# A minibinder at the arginine face of a flavin reductase

An arginine on a helix of the Marinagarivorans flavin reductase, the target here, reaches toward a cluster of aspartates on a 68-residue minibinder. All structures and binding outcomes below are model predictions, with no assay behind them.

Target sequence: MTQDSSPTSPEQDNANLARQMKLGMRQWASGVSVIAARDEQGEPHAMTASSLTSVSDAPPSLLVCVNTKARMAGIVGIVGAQFSVNLLGSQHQVVSNACATPDMYDKRFTIGGWDTSATPKLMDAPAVFECEVAEVVTYGTHLVVIGRIHNVVLHDQSSTPLCYWNGGYQSLVVE

Starting binder: MLTAEELLDEVYEALDAFLSGDDSYTGQELYELFREYFRAIGGKDEDFIEFLYKDFDLDIMDIADEFN

Predicted structure:
Amino acid sequence: MTQDSSPTSPEQDNANLARQMKLGMRQWASGVSVIAARDEQGEPHAMTASSLTSVSDAPPSLLVCVNTKARMAGIVGIVGAQFSVNLLGSQHQVVSNACATPDMYDKRFTIGGWDTSATPKLMDAPAVFECEVAEVVTYGTHLVVIGRIHNVVLHDQSSTPLCYWNGGYQSLVVE
Amino acid sequence: MLTAEELLDEVYEALDAFLSGDDSYTGQELYELFREYFRAIGGKDEDFIEFLYKDFDLDIMDIADEFN
Repeated sequence: MTQDSSPTSPEQDNANLARQMKLGMRQWASGVSVIAARDEQGEPHAMTASSLTSVSDAPPSLLVCVNTKARMAGIVGIVGAQFSVNLLGSQHQVVSNACATPDMYDKRFTIGGWDTSATPKLMDAPAVFECEVAEVVTYGTHLVVIGRIHNVVLHDQSSTPLCYWNGGYQSLVVE
Repeated sequence: MLTAEELLDEVYEALDAFLSGDDSYTGQELYELFREYFRAIGGKDEDFIEFLYKDFDLDIMDIADEFN
């Protein structure tokens, strides 16, 4: 990014800081997940996310952050909506890419072992959290979506998590 | 058919509008414009995600978050 020799504006100062925040957040290693849900017409949707965190164990709950411009925001922005959080294993990089890139949007569920008979679930995910939206907070460009967990599916533990760090996917070495 | 140079100019204009909150482009439209430019400069599809990261500072999570 080239430096501008003109005086900065508030909009340019915010853009510069947001970029620095992005660079900084890339140093926070995380797992990778896919959020999946059905819209009001019954069509399934999925999107890759790294913003997952646990919230409470009474009730069992988690949160994810979803851009307000994303199609998923219209689904999980509604209290009572059903969604799943599908933790990805190291074998799921292709699933993550399919659920991240807009040109795959209509073909996402053809990549990976999805059960789409209800709220979509990735059947070989290390863990699936089945959730109902309990609370939604809008802040800036994103929704903070709190999901009440009503079911957990645990699968074969032989895989390692798919990780994201420093702008790319990473594999864990288990010693 | 636009030249690679014309496409690059359009990419920067669209990206600037998109990042400043202008709703003239959807994330999908911007993504498609990036791909058109990449193909115009001889890029192979399997290299596209890495191209977005290296040339435009958009990694896979940025793409997931911003363009869907």

That arginine is the target's R26. Substitutions are always in the binder, and each mutant is built on and compared with the working design, the best so far.

## The fourth helix and neighboring loops

What does I60H+M61S do? In the binder's fourth helix, I60 rests on target A100 and Y169, and M61 on target V32, T48, S50 and Y164. The mutant ranks far worse. Both new residues touch only target Y164, hydrogen-bonding through the backbone. Lost hydrophobic packing is the likely cost, though the substitutions cannot be separated.

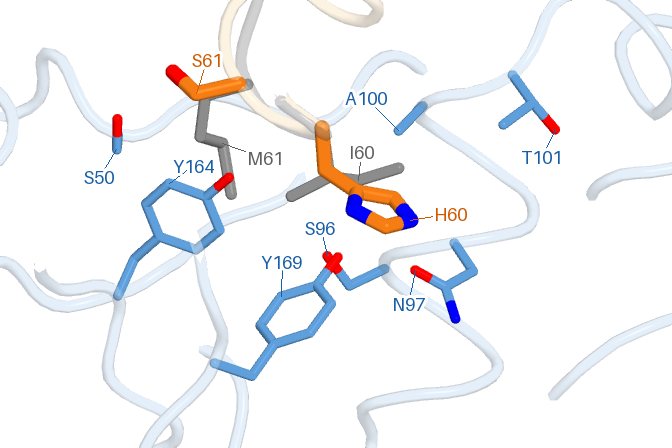
I60H+M61S near target S50, A100, Y164 and Y169, with old side chains gray, new ones orange and target residues blue. In every panel, a dashed line is a polar contact in that particular model; the description keeps to bonds found in a majority of the models.

How does I49V+D57L fare? I49, in the third helix, touches target T101, while loop residue D57 makes salt bridges and backbone hydrogen bonds with target K22 and R26. This is a poorer predicted binder. V49 hardly reaches T101, and L57 keeps only the backbone bond to R26. Leucine probably suits this charged patch poorly, but the shorter valine may contribute.

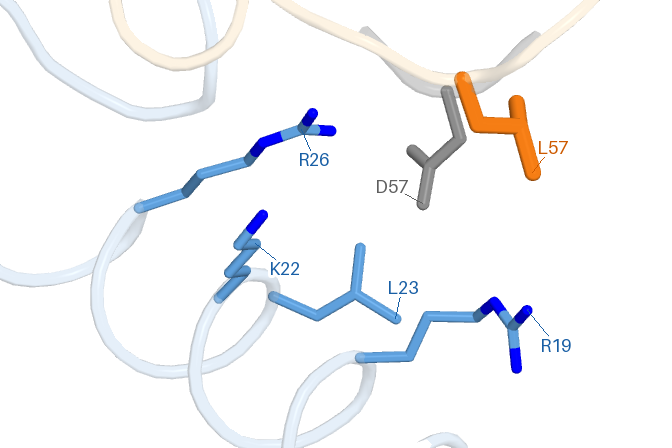
D57L beside target K22 and R26.

What about Q28A+N68S? Q28, in the second helix, lies against target P102, and the terminal N68 hydrogen-bonds to target R71, A100 and R108. The ranking is about the same, and the working design stays. Both smaller residues merely graze the target, so the original contacts appear dispensable.

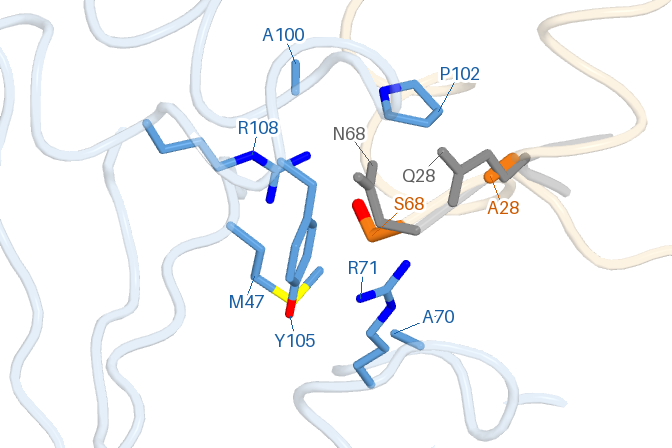
Q28A+N68S near target R71, A100, P102 and R108.

What follows from I60M+M61Y? I60 touches target A100 and Y169, and M61 covers the target patch around V32 and T48. The pair is predicted to diminish binding. M60 trades Y169 for Y164, while Y61 keeps the patch and hydrogen-bonds to the backbone of target G31. Binder D59 loses its hydrogen bond to target Y164, suggesting that the new shapes disturb the neighboring loop.

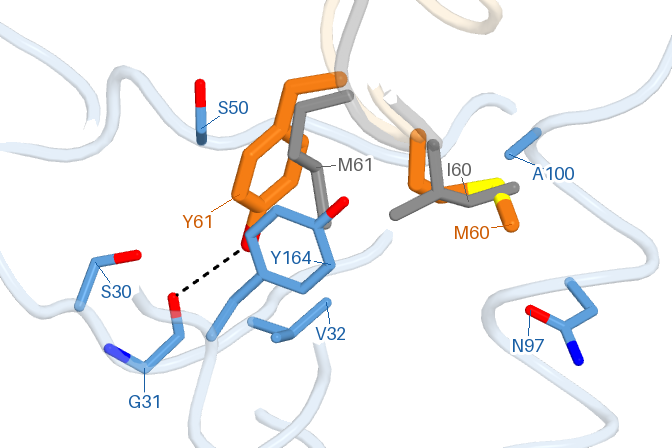
I60M+M61Y near target G31, V32, A100 and Y164.

## The flanks of the site

How does Y31L compare? Y31, in the second helix, spans target T101, P102 and D103. The mutant ranks worse. L31 retains P102 and D103 but misses T101, and binder D57 lets go of target K22. A broad ring with a hydroxyl plausibly suits this partly polar surface better than leucine.

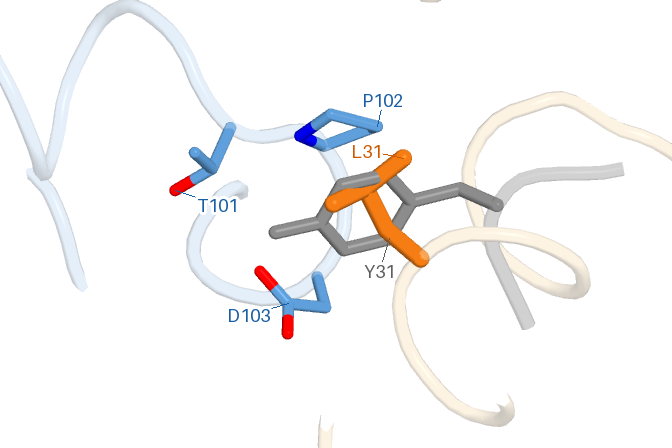
Y31L against target T101, P102 and D103.

What happens with D57N, at the aspartate paired with target K22 and R26? Predicted binding is essentially unchanged, and the substitution is not kept. N57 preserves the backbone bonds and hydrogen-bonds to R26 in place of the salt bridges. A polar side chain seems sufficient here, even without a charge.

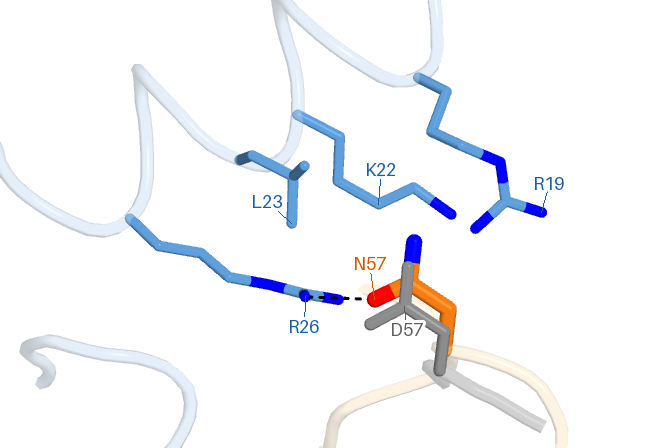
D57N beside target K22 and R26.

And F18K, in the first helix, where phenylalanine just brushes target K69? It ranks level with the working design, which stays. K18 has no lasting target contact, so there was probably little to lose.

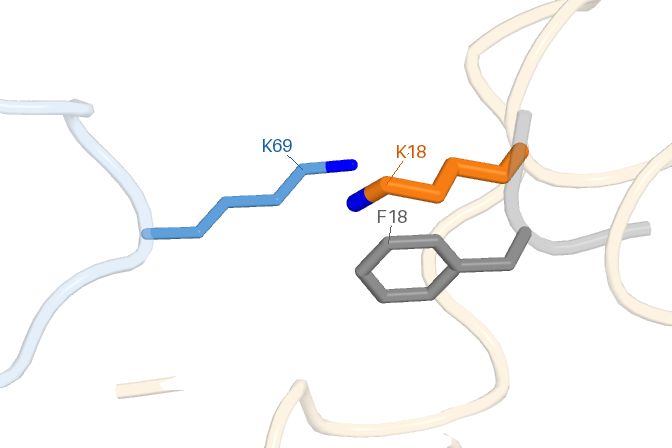
F18K near target K69.

What does L15Y do, at a first-helix position with no persistent target contact? It is a better predicted binder and becomes the working design. Y15 makes no lasting contact either, but binder F18 now rests on target K69, and binder D22 forms a backbone hydrogen bond with it. Other contacts fade, including binder Y31 with target T101 and binder D57's salt bridge to target K22. The contacts do not clearly explain the gain, which may come from a shift in the binder's own packing.

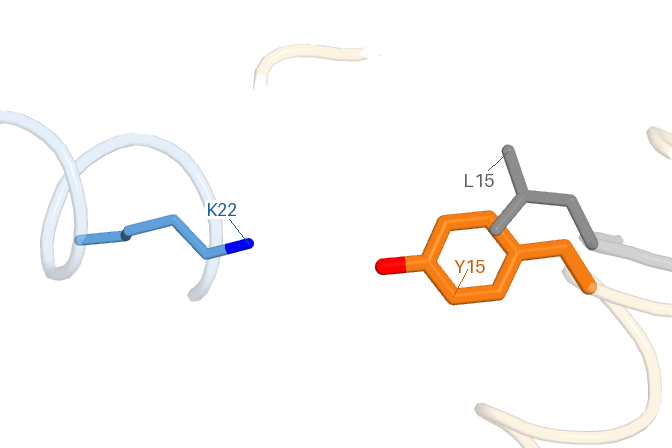
L15Y, with target K22 shown.

How does D23E fare, in a loop that skims target K69? The ranking hardly moves, so D23 stays. E23 has no stable contact, and the backbone bond to K69 passes from binder D22 to F18, apparently an even exchange.

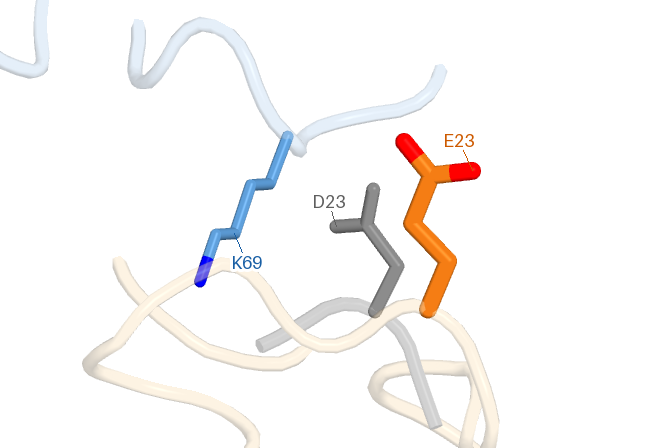
D23E near target K69.

## Along the fourth helix and its approaches

What comes of L58D+A64F? Loop residue L58 lies at the fringe of target K22 and R26, and A64, in the fourth helix, sits against target T48 and A100. The mutant ranks far worse. The model cannot place it reliably, so its contacts are unknown. The ring may not fit where a methyl group sat, or aspartate may unsettle the loop.

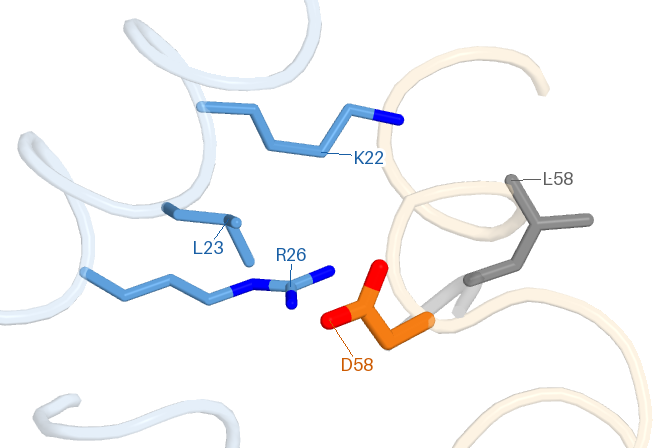
L58D, laid onto the earlier design's pose, beside target K22, L23 and R26.

What about D59R+A64I? Loop residue D59 forms a salt bridge with target R26, hydrogen-bonds to target Y164 and touches target G167, while A64 meets target T48 and A100. The pair is computed to be strongly unfavorable, again with no trustworthy binding arrangement. Repulsion between the arginines and crowding by isoleucine are both plausible.

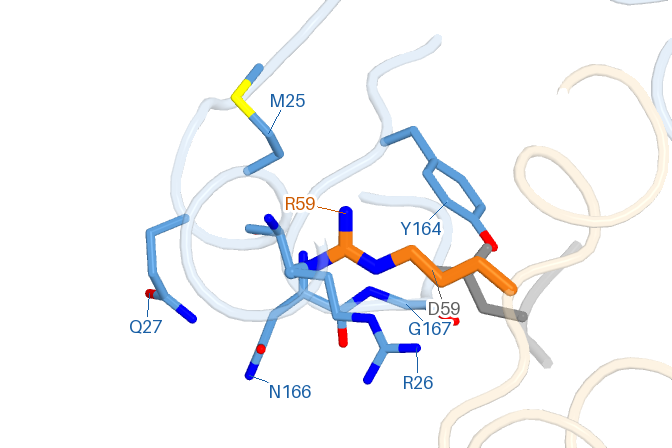
D59R near target R26, Y164 and G167.

How does D23Q+F67Y compare? D23 grazes target K69, and F67, near the binder's end, leans on target P102. This mutant is a poorer predicted binder. Y67 still touches P102, but Q23 has no steady partner, and binder F18 and D22 both release K69. That loosening may matter, although the contacts do not show which substitution is responsible.

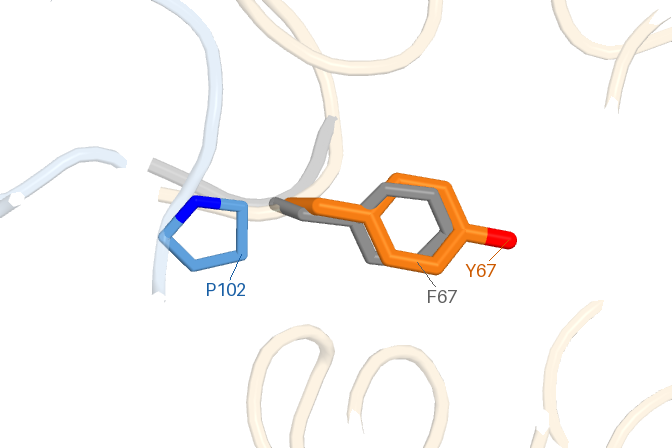
F67Y against target P102.

What does F18L+A64V do, with F18 resting on target K69 and A64 on target T48 and A100? It ranks far worse. L18 leaves K69, and V64 keeps A100 but exchanges T48 for target M47. Since F18K was tolerated, albeit before L15Y, suspicion falls mainly on the branched valine.

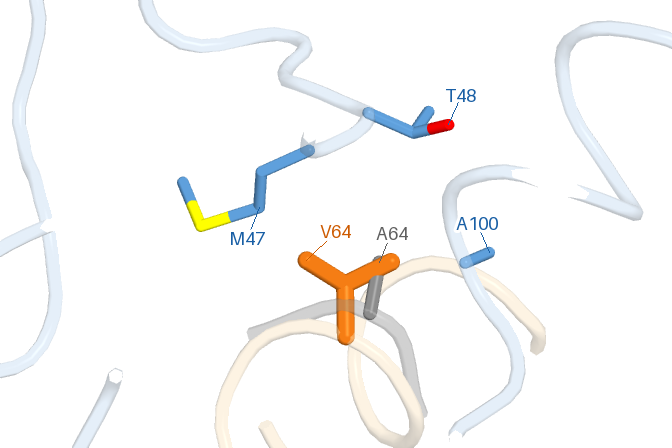
A64V among target M47, T48 and A100.

And D57S+A64L? D57 now holds target R26 through a salt bridge and a backbone bond, and A64 still faces target T48 and A100. Predicted binding drops sharply. S57 retains the backbone bond, while L64 keeps both partners and adds target M47. Extra contact need not mean a better fit: every enlargement of A64 fares badly, suggesting a tight space, although none is tested alone.

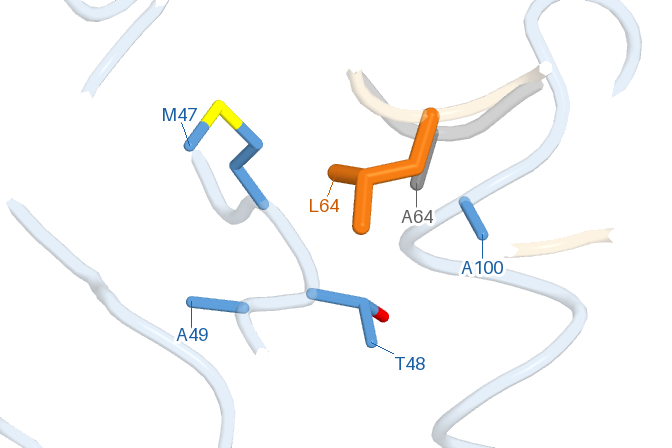
A64L among target M47, T48 and A100.

## Polar partners around the site

What follows from R35K+E46A? R35, in the second helix, forms a salt bridge with target D103, and E46, in the third, has no regular target partner. The mutant ranks about the same and is not adopted. K35 keeps the bridge and A46 stays out of contact, so either positive side chain seems to serve.

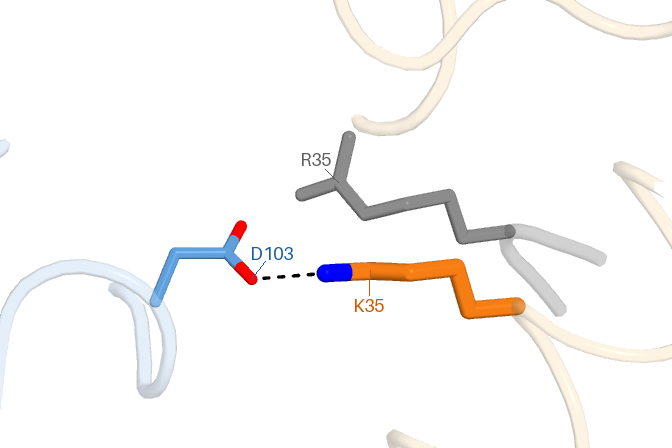
R35K beside target D103.

How does D62Q+N68Y fare? D62, in the fourth helix, makes salt bridges with target K22 and R26, and N68 hydrogen-bonds to target R71 and R108. The pair is computed to be unfavorable. Q62 still touches K22 and hydrogen-bonds to R26, but without the charge. Y68 gives up its hydrogen bonds to lie on target K69 and A70, and binder F18 and D22 lose K69. Because N68S was tolerated, the missing charge or the ring's bulk is a likelier cause than the lost hydrogen bonds.

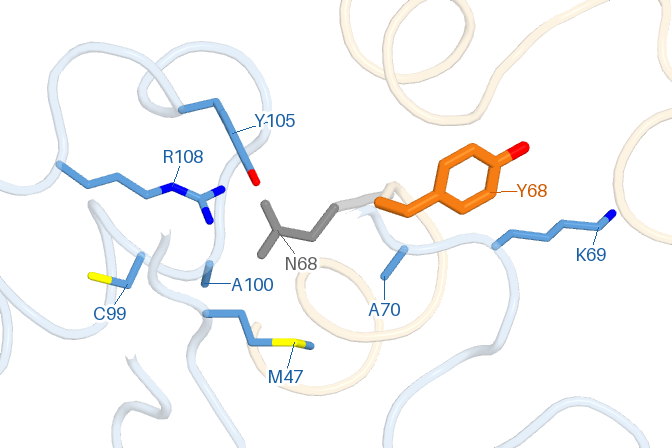
N68Y near target K69, A70 and R108.

What does L2E+I60E do? L2, near the binder's start, has no sustained target contact, and I60 rests on target A100 and Y169. The pair is predicted to boost binding and becomes the working design. E2 stays out of contact. E60 keeps the packing, adds hydrogen bonds to target N97 and Y169, and makes a backbone bond to target Y164. The binder's first helix also engages, with D16 forming a salt bridge to target R19. Glutamate probably suits position 60 because its stem packs while its tip reaches polar groups, though L2E may share the credit.

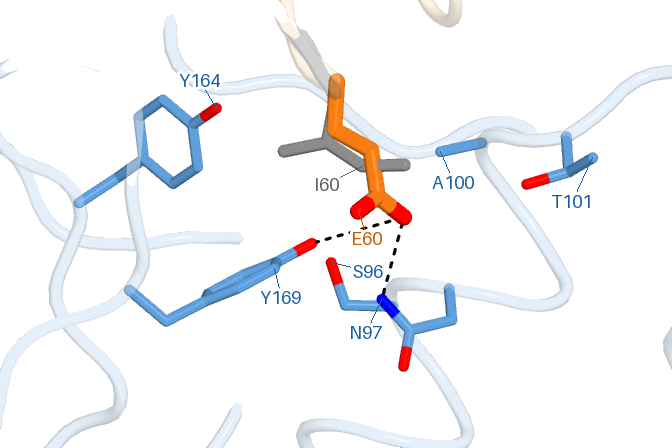
I60E among target N97, A100, Y164 and Y169.

## What the target wants

The best design carries L2E+L15Y+I60E. It ranks far better than the start, and its interface is predicted with confidence.

Final binder: METAEELLDEVYEAYDAFLSGDDSYTGQELYELFREYFRAIGGKDEDFIEFLYKDFDLDEMDIADEFN

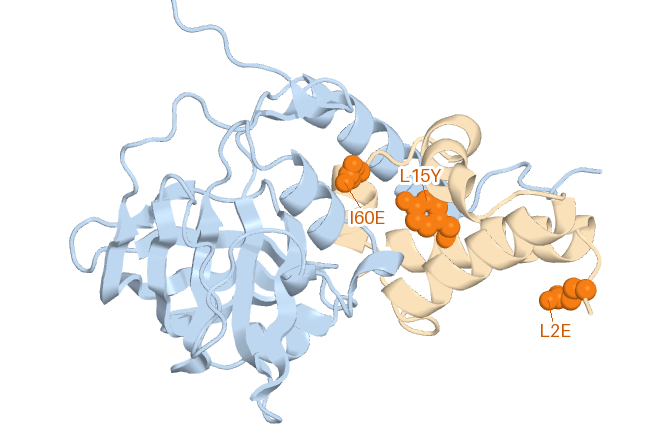
The final complex, with the target pale blue, the binder pale orange and side chains that differ from the start as orange spheres.

The predictions favor an interface built on the binder's fourth helix and the loop before it. They prefer glutamate at 60, reaching target N97 and Y169, methionine at 61 on target V32, T48 and Y164, and alanine at 64 against target T48 and A100. Around target R26, they support keeping aspartates at binder positions 59 and 62, with aspartate or asparagine at 57. Most of these preferences rest on paired substitutions.

On the flanks, the model favors tyrosine at binder position 31 over target P102 and D103, arginine or lysine at 35, and tyrosine at 15, which seems to act indirectly. Positions 18, 23, 28 and 68 tolerate some changes.

The predictions argue against anything bulkier than alanine at 64, against serine or tyrosine at 61, against leucine at 31 or 57, and against a positive charge facing the target's R26.